Student: How does a binder grip a site where helices display tryptophans among both acidic and basic side chains? The target is a DUF4129 domain-containing protein from a Chloroflexota bacterium: MAASPIGSFPSQVGAAQLVWLIRAAAEGEISPQDFVKSFRDVHEVNEAAGRIRYDSREQARLVWDVLWELEYYSPDPSKEENPEDWNSLETVMKTVKRSAAKLAELQK

The starting nanobody is: QVQLVESGGGLVQAGGSLRLSCAASGSISSSHRMGWYRQAPGKQRELVAAIRSDGAIRYADSVKGRFTLSRDNAKNTVYLQMNSLKPEDTAVYYCNVDDQESYWGQGTQVTVSS

This is the structural model for those sequences.
């Protein structure tokens, strides 16, 4: 049996769970819709557990780039009062893939 | 570690203005993001405005055009200029800094009377 190239979802609450989700979505192991839902839920759990601690400032930046896009995510920006202010799922996923590539380089 | 000191909240009549400040102590020279959230009683905390290290700024739709976020990098301080205040802006306003760790201030009350 081949392991996922990104490993198993980390069992311990912490920033590694957020990193895993970003990488899993970029690799197609979870759908974009499942990513948005799971990432929000996991982020909430991490915040509730206390201050989120990242391994480095660069790791933190790469996760926060995703959070930045996700805070202005709309399933349908065309239905928002100011459509140009909202990110589509496609836009969020572009950032997810970019962050995932850079996160993978940090782990080497 | 980083400590955040908020100031500038208070009571103001509708149509008035307030300026909030958030000064960070300690080193945040490469901080990823600084900004403001608010929470009214019985509601979820919501983004008001945030500025990223590259200068990008985002505002909640409800405050766009009325609030202006600015940053003084030399003082590690962000400011929120709040104009044309409405009773709906009444909330506790929280400063947030995201870096290798996420930091929150204690909050400052803004109350807008009709």
């Amino acid at each position: 049996m081949a392991a996922s190239p990104i490993g198993s979802f980390p069992s311990q609450v912490g920033a590694a769970q957020l990193v895993w989700l970003i990488r899993a979505a970029a690799e197609g192991e979870i759908s974009p819709q499942d990513f948005v839902k799971s990432f929000r839920d996991v982020h909430e759990v991490n915040e509730a557990a206390g201050r989120i601690r990242y391994d480095s400032r660069e790791q933190a930046r790469l996760v926060w780039d995703v959070l930045w896009e996700l805070e202005y995510y709309s399933p349908d920006p065309s239905k928002e009062e100011n459509p140009e202010d909202w990110n589509s799922l496609e836009t969020v996923m572009k950032t997810v893939k970019r962050s995932a590539a850079k996160l993978a380089e940090l782990q080497k | 570690q980083v400590q955040l000191v908020e100031s500038g909240g208070g009571l103001v009549q509708a149509g008035g203005s307030l300026r909030l400040s958030c000064a960070a102590s300690g080193s945040i020279s490469s901080s990823h993001r600084m900004g403001w959230y608010r929470q009214a009683p019985g509601k979820q905390r919501e983004l008001v405005a945030a500025i990223r290290s590259d200068g990008a700024i985002r505002y909640a739709d409800s405050v766009k055009g009325r609030f202006t976020l600015s940053r003084d990098n030399a003082k590690n301080t962000v400011y929120l200029q709040m104009n044309s205040l409405k009773p709906e802006d009444t909330a506790v306003y929280y400063c947030n800094v995201d870096d290798q760790e996420s930091y929150w201030g204690q909050g400052t009350q803004v109350t807008v009377s009709s």

Tutor: It has to cover the rings while accommodating the charges around them. Every structure and binding outcome here is computed, not measured. Numbering runs sequentially along each chain, without an antibody scheme, and each trial changes the baseline, the best binder so far.

Student: What does A56→N + D99→Q do?

Tutor: Binder A56 in CDR2 grazes target W68, and D99 in CDR3 forms a salt bridge with target R57. The variant is predicted to bind worse and has no reliable placement. Losing the charge pair is a plausible cause, though neither change is isolated.

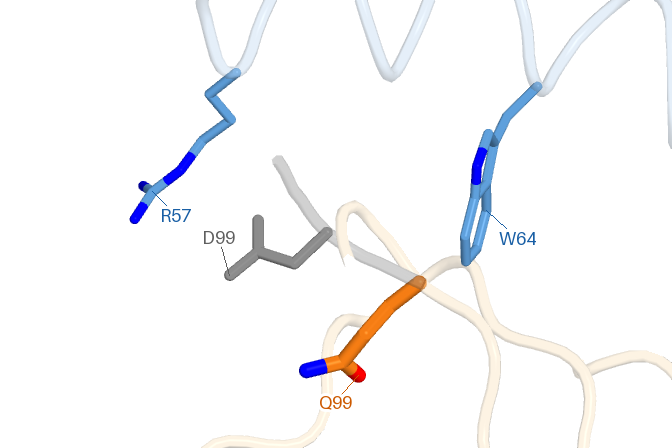
D99→Q near target R57 and W64, with the old side chain gray, the new one orange and target residues blue. In every panel, a dashed line is a polar contact in that particular model; only those that persist from model to model count as bonds in the text.

Student: And Y103→S?

Tutor: This CDR3 tyrosine rests against target R51. Serine scores below the baseline, with an uncertain pose. It is probably too small to replace the ring's contact.

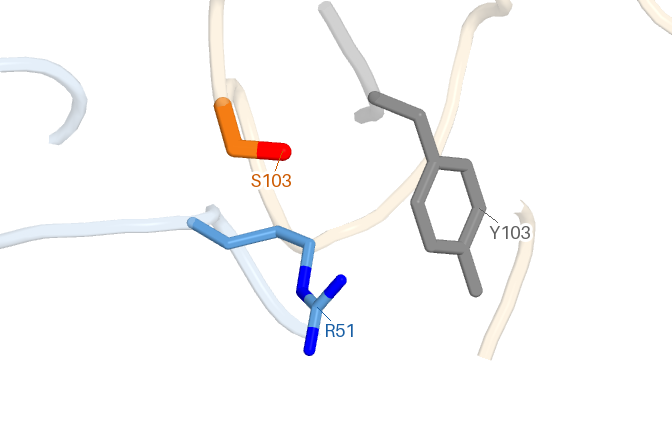
Y103→S, overlaid on the earlier pose, near target R51.

Student: What about A56→R + D98→F?

Tutor: A56 skims target W68, while D98 in CDR3 lies against target W64. The predicted effect is negative, and no dependable pose emerges. Either larger side chain might crowd the tryptophans.

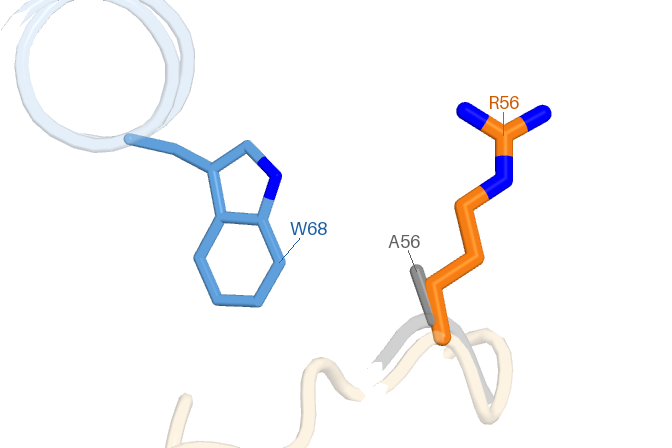
A56→R, overlaid on the earlier pose, near target W68.

Student: How does R52→V + A56→G fare?

Tutor: Binder R52 in CDR2 pairs with target D65 and leans on target W68, which A56 also brushes. The variant comes out behind in the prediction, without a settled pose. Shortening both may uncover the ring, and valine cannot keep the salt bridge.

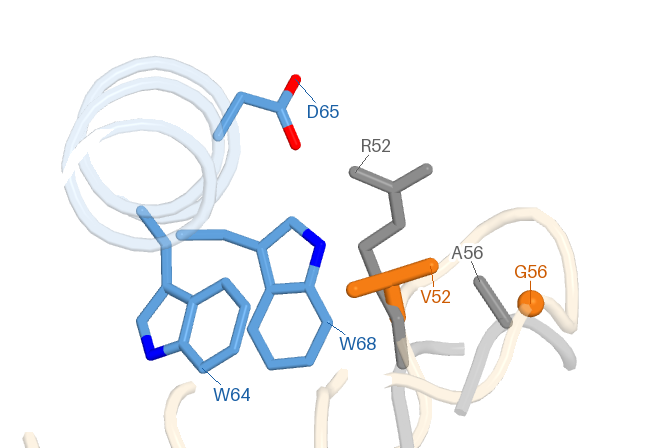
R52→V + A56→G near target W64, D65 and W68.

Student: And R58→E + S102→G?

Tutor: R58 in CDR2 lies against target W68 and Y72, hydrogen-bonds to W68's backbone and pairs with target E69. S102 in CDR3 lightly touches target R51, I52 and W64. This variant is predicted to bind worse and cannot be placed reliably. Glutamate may repel E69, and glycine may loosen CDR3.

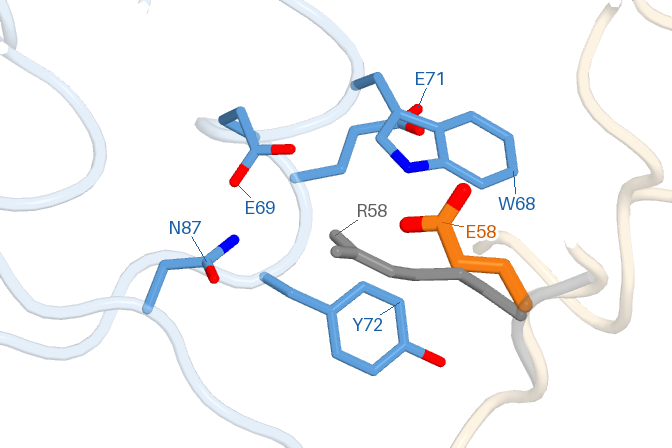
R58→E, overlaid on the earlier pose, near target W68, E69 and Y72.

Student: What about R58→S alone?

Tutor: It replaces the same arginine beside target W68, E69 and Y72. It scores below the baseline, again with an uncertain pose. Since serine is neutral, the arginine's own contacts seem to matter, beyond avoiding repulsion.

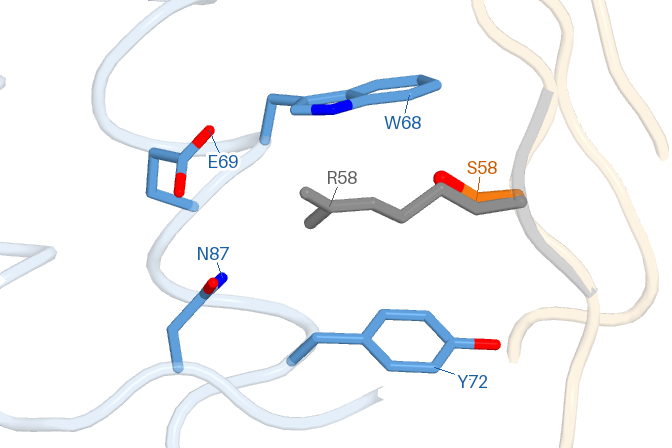
R58→S, overlaid on the earlier pose, near target W68, E69 and Y72.

Student: What happens with E101→D?

Tutor: E101 in CDR3 nestles against target R51 and R53, forming salt bridges. The predicted effect is negative, with no trustworthy pose. Aspartate keeps the charge but is one carbon shorter, so reach probably matters.

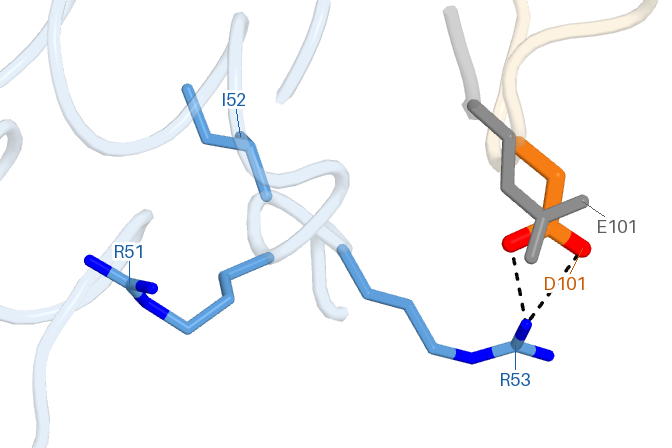
E101→D near target R51, I52 and R53.

Student: And D98→W?

Tutor: D98 sits against target W64. Tryptophan comes out behind in the prediction, and its placement is unresolved. There may be too little room for another large ring.

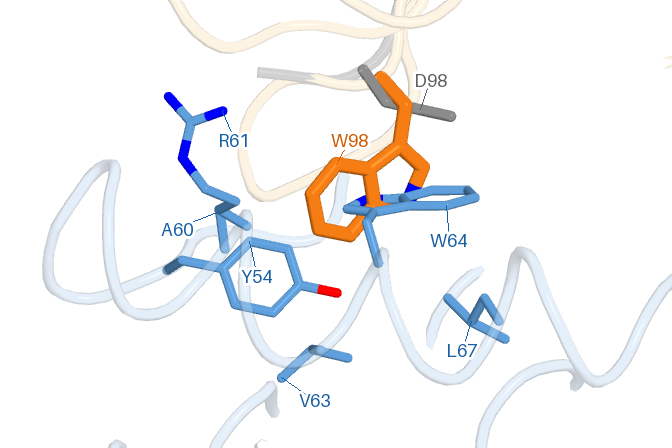
D98→W, overlaid on the earlier pose, near target Y54, R61 and W64.

Student: How about S53→D + S102→T?

Tutor: Binder S53 in CDR2 hydrogen-bonds to target R61, and S102 grazes target R51, I52 and W64. The pair is predicted to bind better and becomes the baseline. D53 forms a salt bridge with R61, while T102 keeps the same light contacts. Binder L47 also settles against target E71, and binder A56 against target W68. The new charge pair is a likely contributor, but neither change is tested alone.

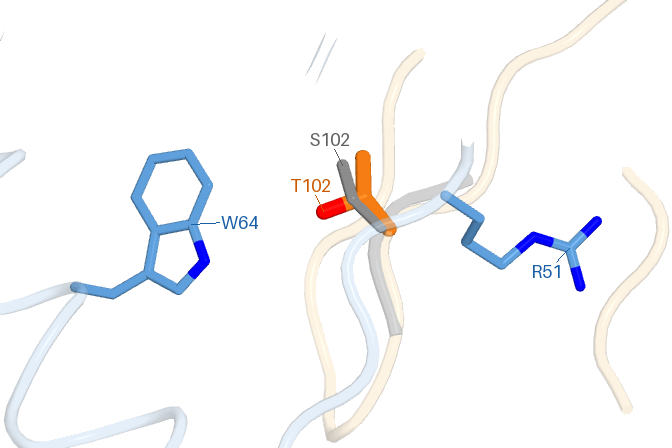
S102→T near target R51 and W64.

Student: What does R33→F do?

Tutor: R33 in CDR1 lies across target W64 and W68 and forms a salt bridge with target E71. Phenylalanine scores below the baseline, without a reliable pose. It could cover rings, but cannot pair with the acid, which may explain the loss.

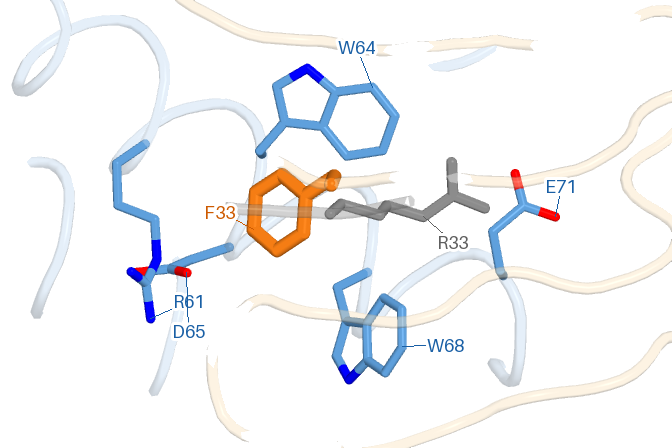
R33→F near target W64, W68 and E71.

Student: And R33→T + T102→V?

Tutor: R33 has those same contacts, and T102 brushes target R51, I52 and W64. This variant comes out far behind in the prediction, with no dependable placement. Threonine lacks arginine's reach and charge, and valine removes a hydroxyl, so both changes could contribute.

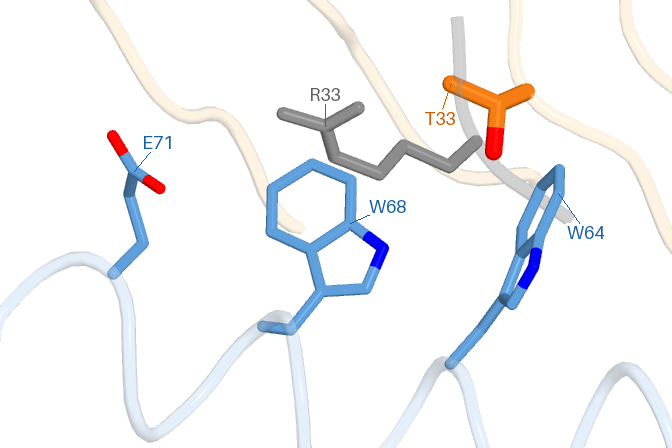
R33→T near target W64, W68 and E71.

Student: What about D98→N?

Tutor: The aspartate still rests on target W64. The predicted effect is positive, and N98 joins the baseline. It keeps that contact, although binder Q100 loses its backbone-to-backbone hydrogen bond with target Y54, and binder E101 loses its hold on target R51. The contacts don't explain the gain. Perhaps a neutral group of similar size is easier to bury beside tryptophan.

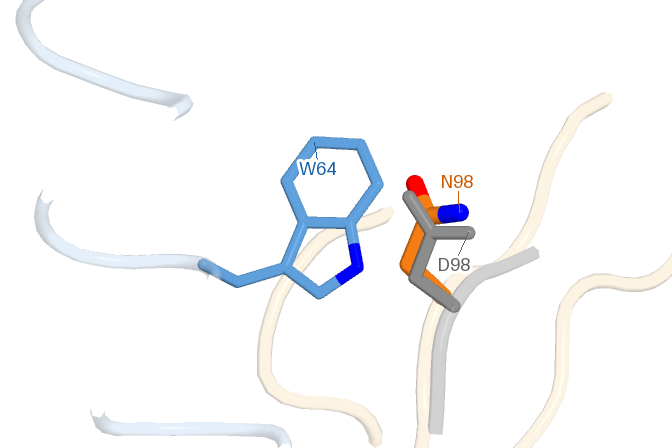
D98→N near target W64.

Student: And S31→I?

Tutor: S31 in CDR1 has no steady target contact. The prediction is essentially unchanged, so serine stays. Isoleucine finds no partner either, which may be why. Neighboring H32 trades its contact with target W64 for a hydrogen bond to the backbone of target R57.

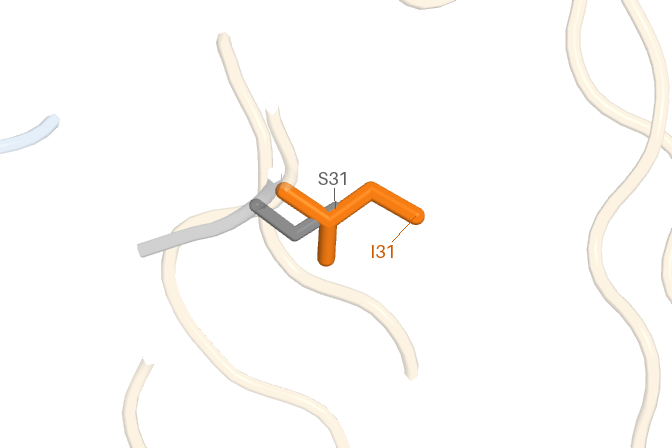
S31→I, with no target residue close enough to draw.

Student: How does R33→Y fare?

Tutor: The arginine spans target W64, W68 and E71. Tyrosine is predicted to bind worse. It keeps the ring contacts and hydrogen-bonds to target D65 and the backbones of W64 and D65. However, the E71 salt bridge disappears, as does binder R52's bridge to D65. Every replacement tried for R33 removes its charge, and the new hydrogen bonds apparently cannot compensate.

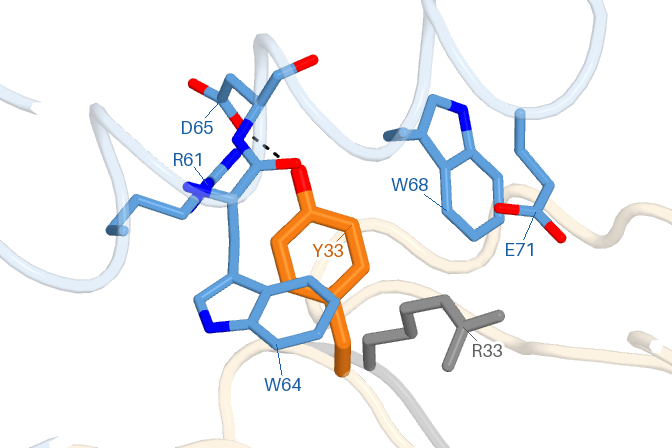
R33→Y near target W64, D65, W68 and E71.

Student: And I57→F?

Tutor: Binder I57 in CDR2 just reaches target W68. The variant scores about level and is not kept. Binder E101 gains contact with target R53, but phenylalanine still only grazes W68, suggesting a peripheral position.

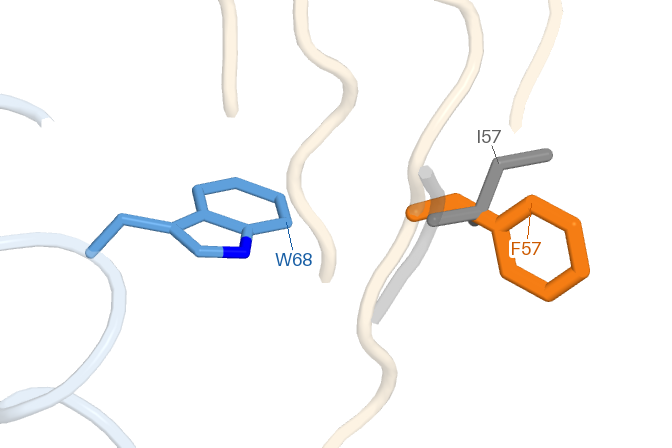
I57→F near target W68.

Student: What about I51→V + N98→Y?

Tutor: Binder I51 in CDR2 brushes target W68, and N98 lies against target W64. The predicted effect is negative. Both contacts persist, and binder Q100 and E101 regain their bonds to target Y54 and R51, so contacts alone don't explain it. The result fits a dislike of aromatics at position 98, though valine may contribute.

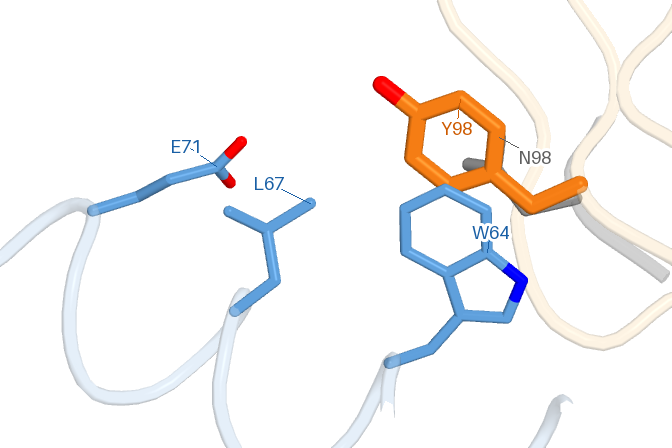
N98→Y near target W64, L67 and E71.

Student: What happens with H32→P?

Tutor: H32 in CDR1 leans on target R61 and W64. Proline comes out ahead in the prediction and is carried forward. It sits against target A60 and R61, and binder D53 also closes against R61. Binder S30 swaps a hydrogen bond for packing with target R57. Binder Q100 regains its backbone bond with target Y54 but leaves R57, and binder A56 eases off target W68. Proline's rigidity may hold the loop in a suitable shape.

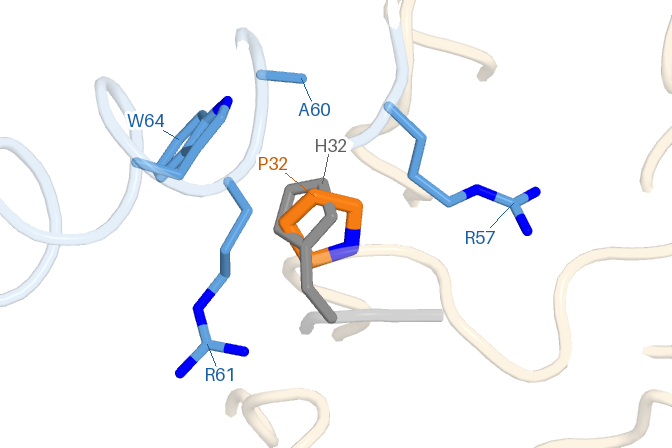
H32→P near target R57, A60, R61 and W64.

Student: And S29→A + S31→I?

Tutor: In CDR1, S29 has no steady partner, and S31 now grazes target R57. The prediction hardly moves, so the baseline stays. The replacements behave like the serines, although binder S30 loses its packing with R57. These side chains seem to contribute little.

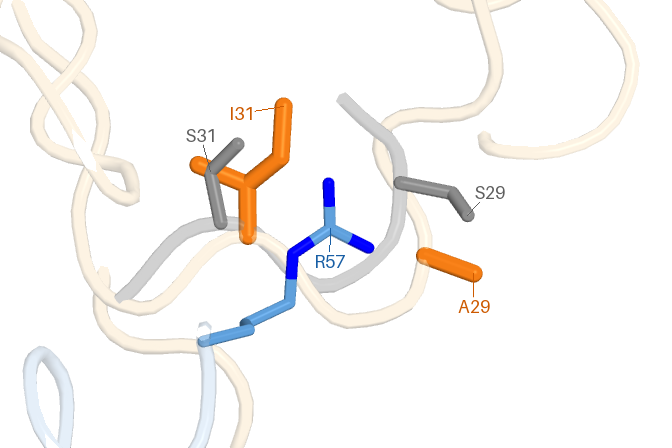
S29→A + S31→I near target R57.

Student: How about I28→V + I57→E?

Tutor: I28 in CDR1 makes no lasting target contact, and binder I57 skims target W68. The predicted effect is about neutral, and neither is kept. V28 and E57 remain similarly peripheral, which probably explains the tolerance. At target R61, binder S30 gains a backbone hydrogen bond while binder D53 loses its packing.

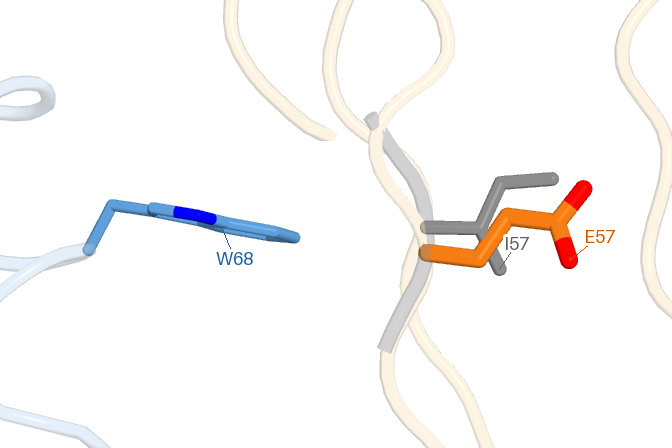
I57→E near target W68.

Student: Which design is best overall?

Tutor: It carries H32→P + S53→D + D98→N + S102→T and is predicted to bind far better than the start, with moderate confidence in its interface: QVQLVESGGGLVQAGGSLRLSCAASGSISSSPRMGWYRQAPGKQRELVAAIRDDGAIRYADSVKGRFTLSRDNAKNTVYLQMNSLKPEDTAVYYCNVNDQETYWGQGTQVTVSS

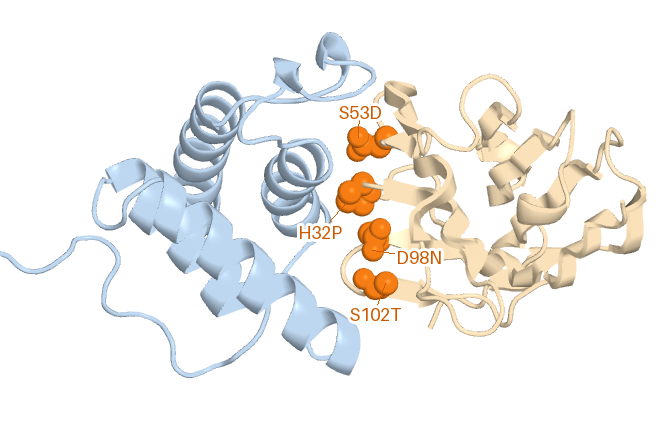
The final complex, with the target pale blue, the binder pale orange and changed side chains as orange spheres.

Student: So what does this target want from a binder?

Tutor: The predictions favor arginines over its aromatic center: binder R33 across target W64 and W68, reaching E71, and binder R58 against target W68 and Y72. Binder R52 also covers W68, although in the final model it sits near the like-charged target R61, and neither it nor R58 retains its starting salt bridge.

Acids meet the target's arginines: binder D53 with R61, D99 with R57, and E101, at glutamate's full length, with R53. Compact, neutral N98 suits target W64, and P32 fits against target A60 and R61. In the final model, binder T102 hydrogen-bonds to target E47, the backbones of binder Q100 and Y59 hold target Y54 and Y72, and framework K64 pairs with target D85.

The predictions disfavor replacing binder R33 or R58, shortening E101, putting aromatics at 98, or trimming Y103 to serine. The changes tried at binder positions 28, 29, 31 and 57 offer no clear predicted gain.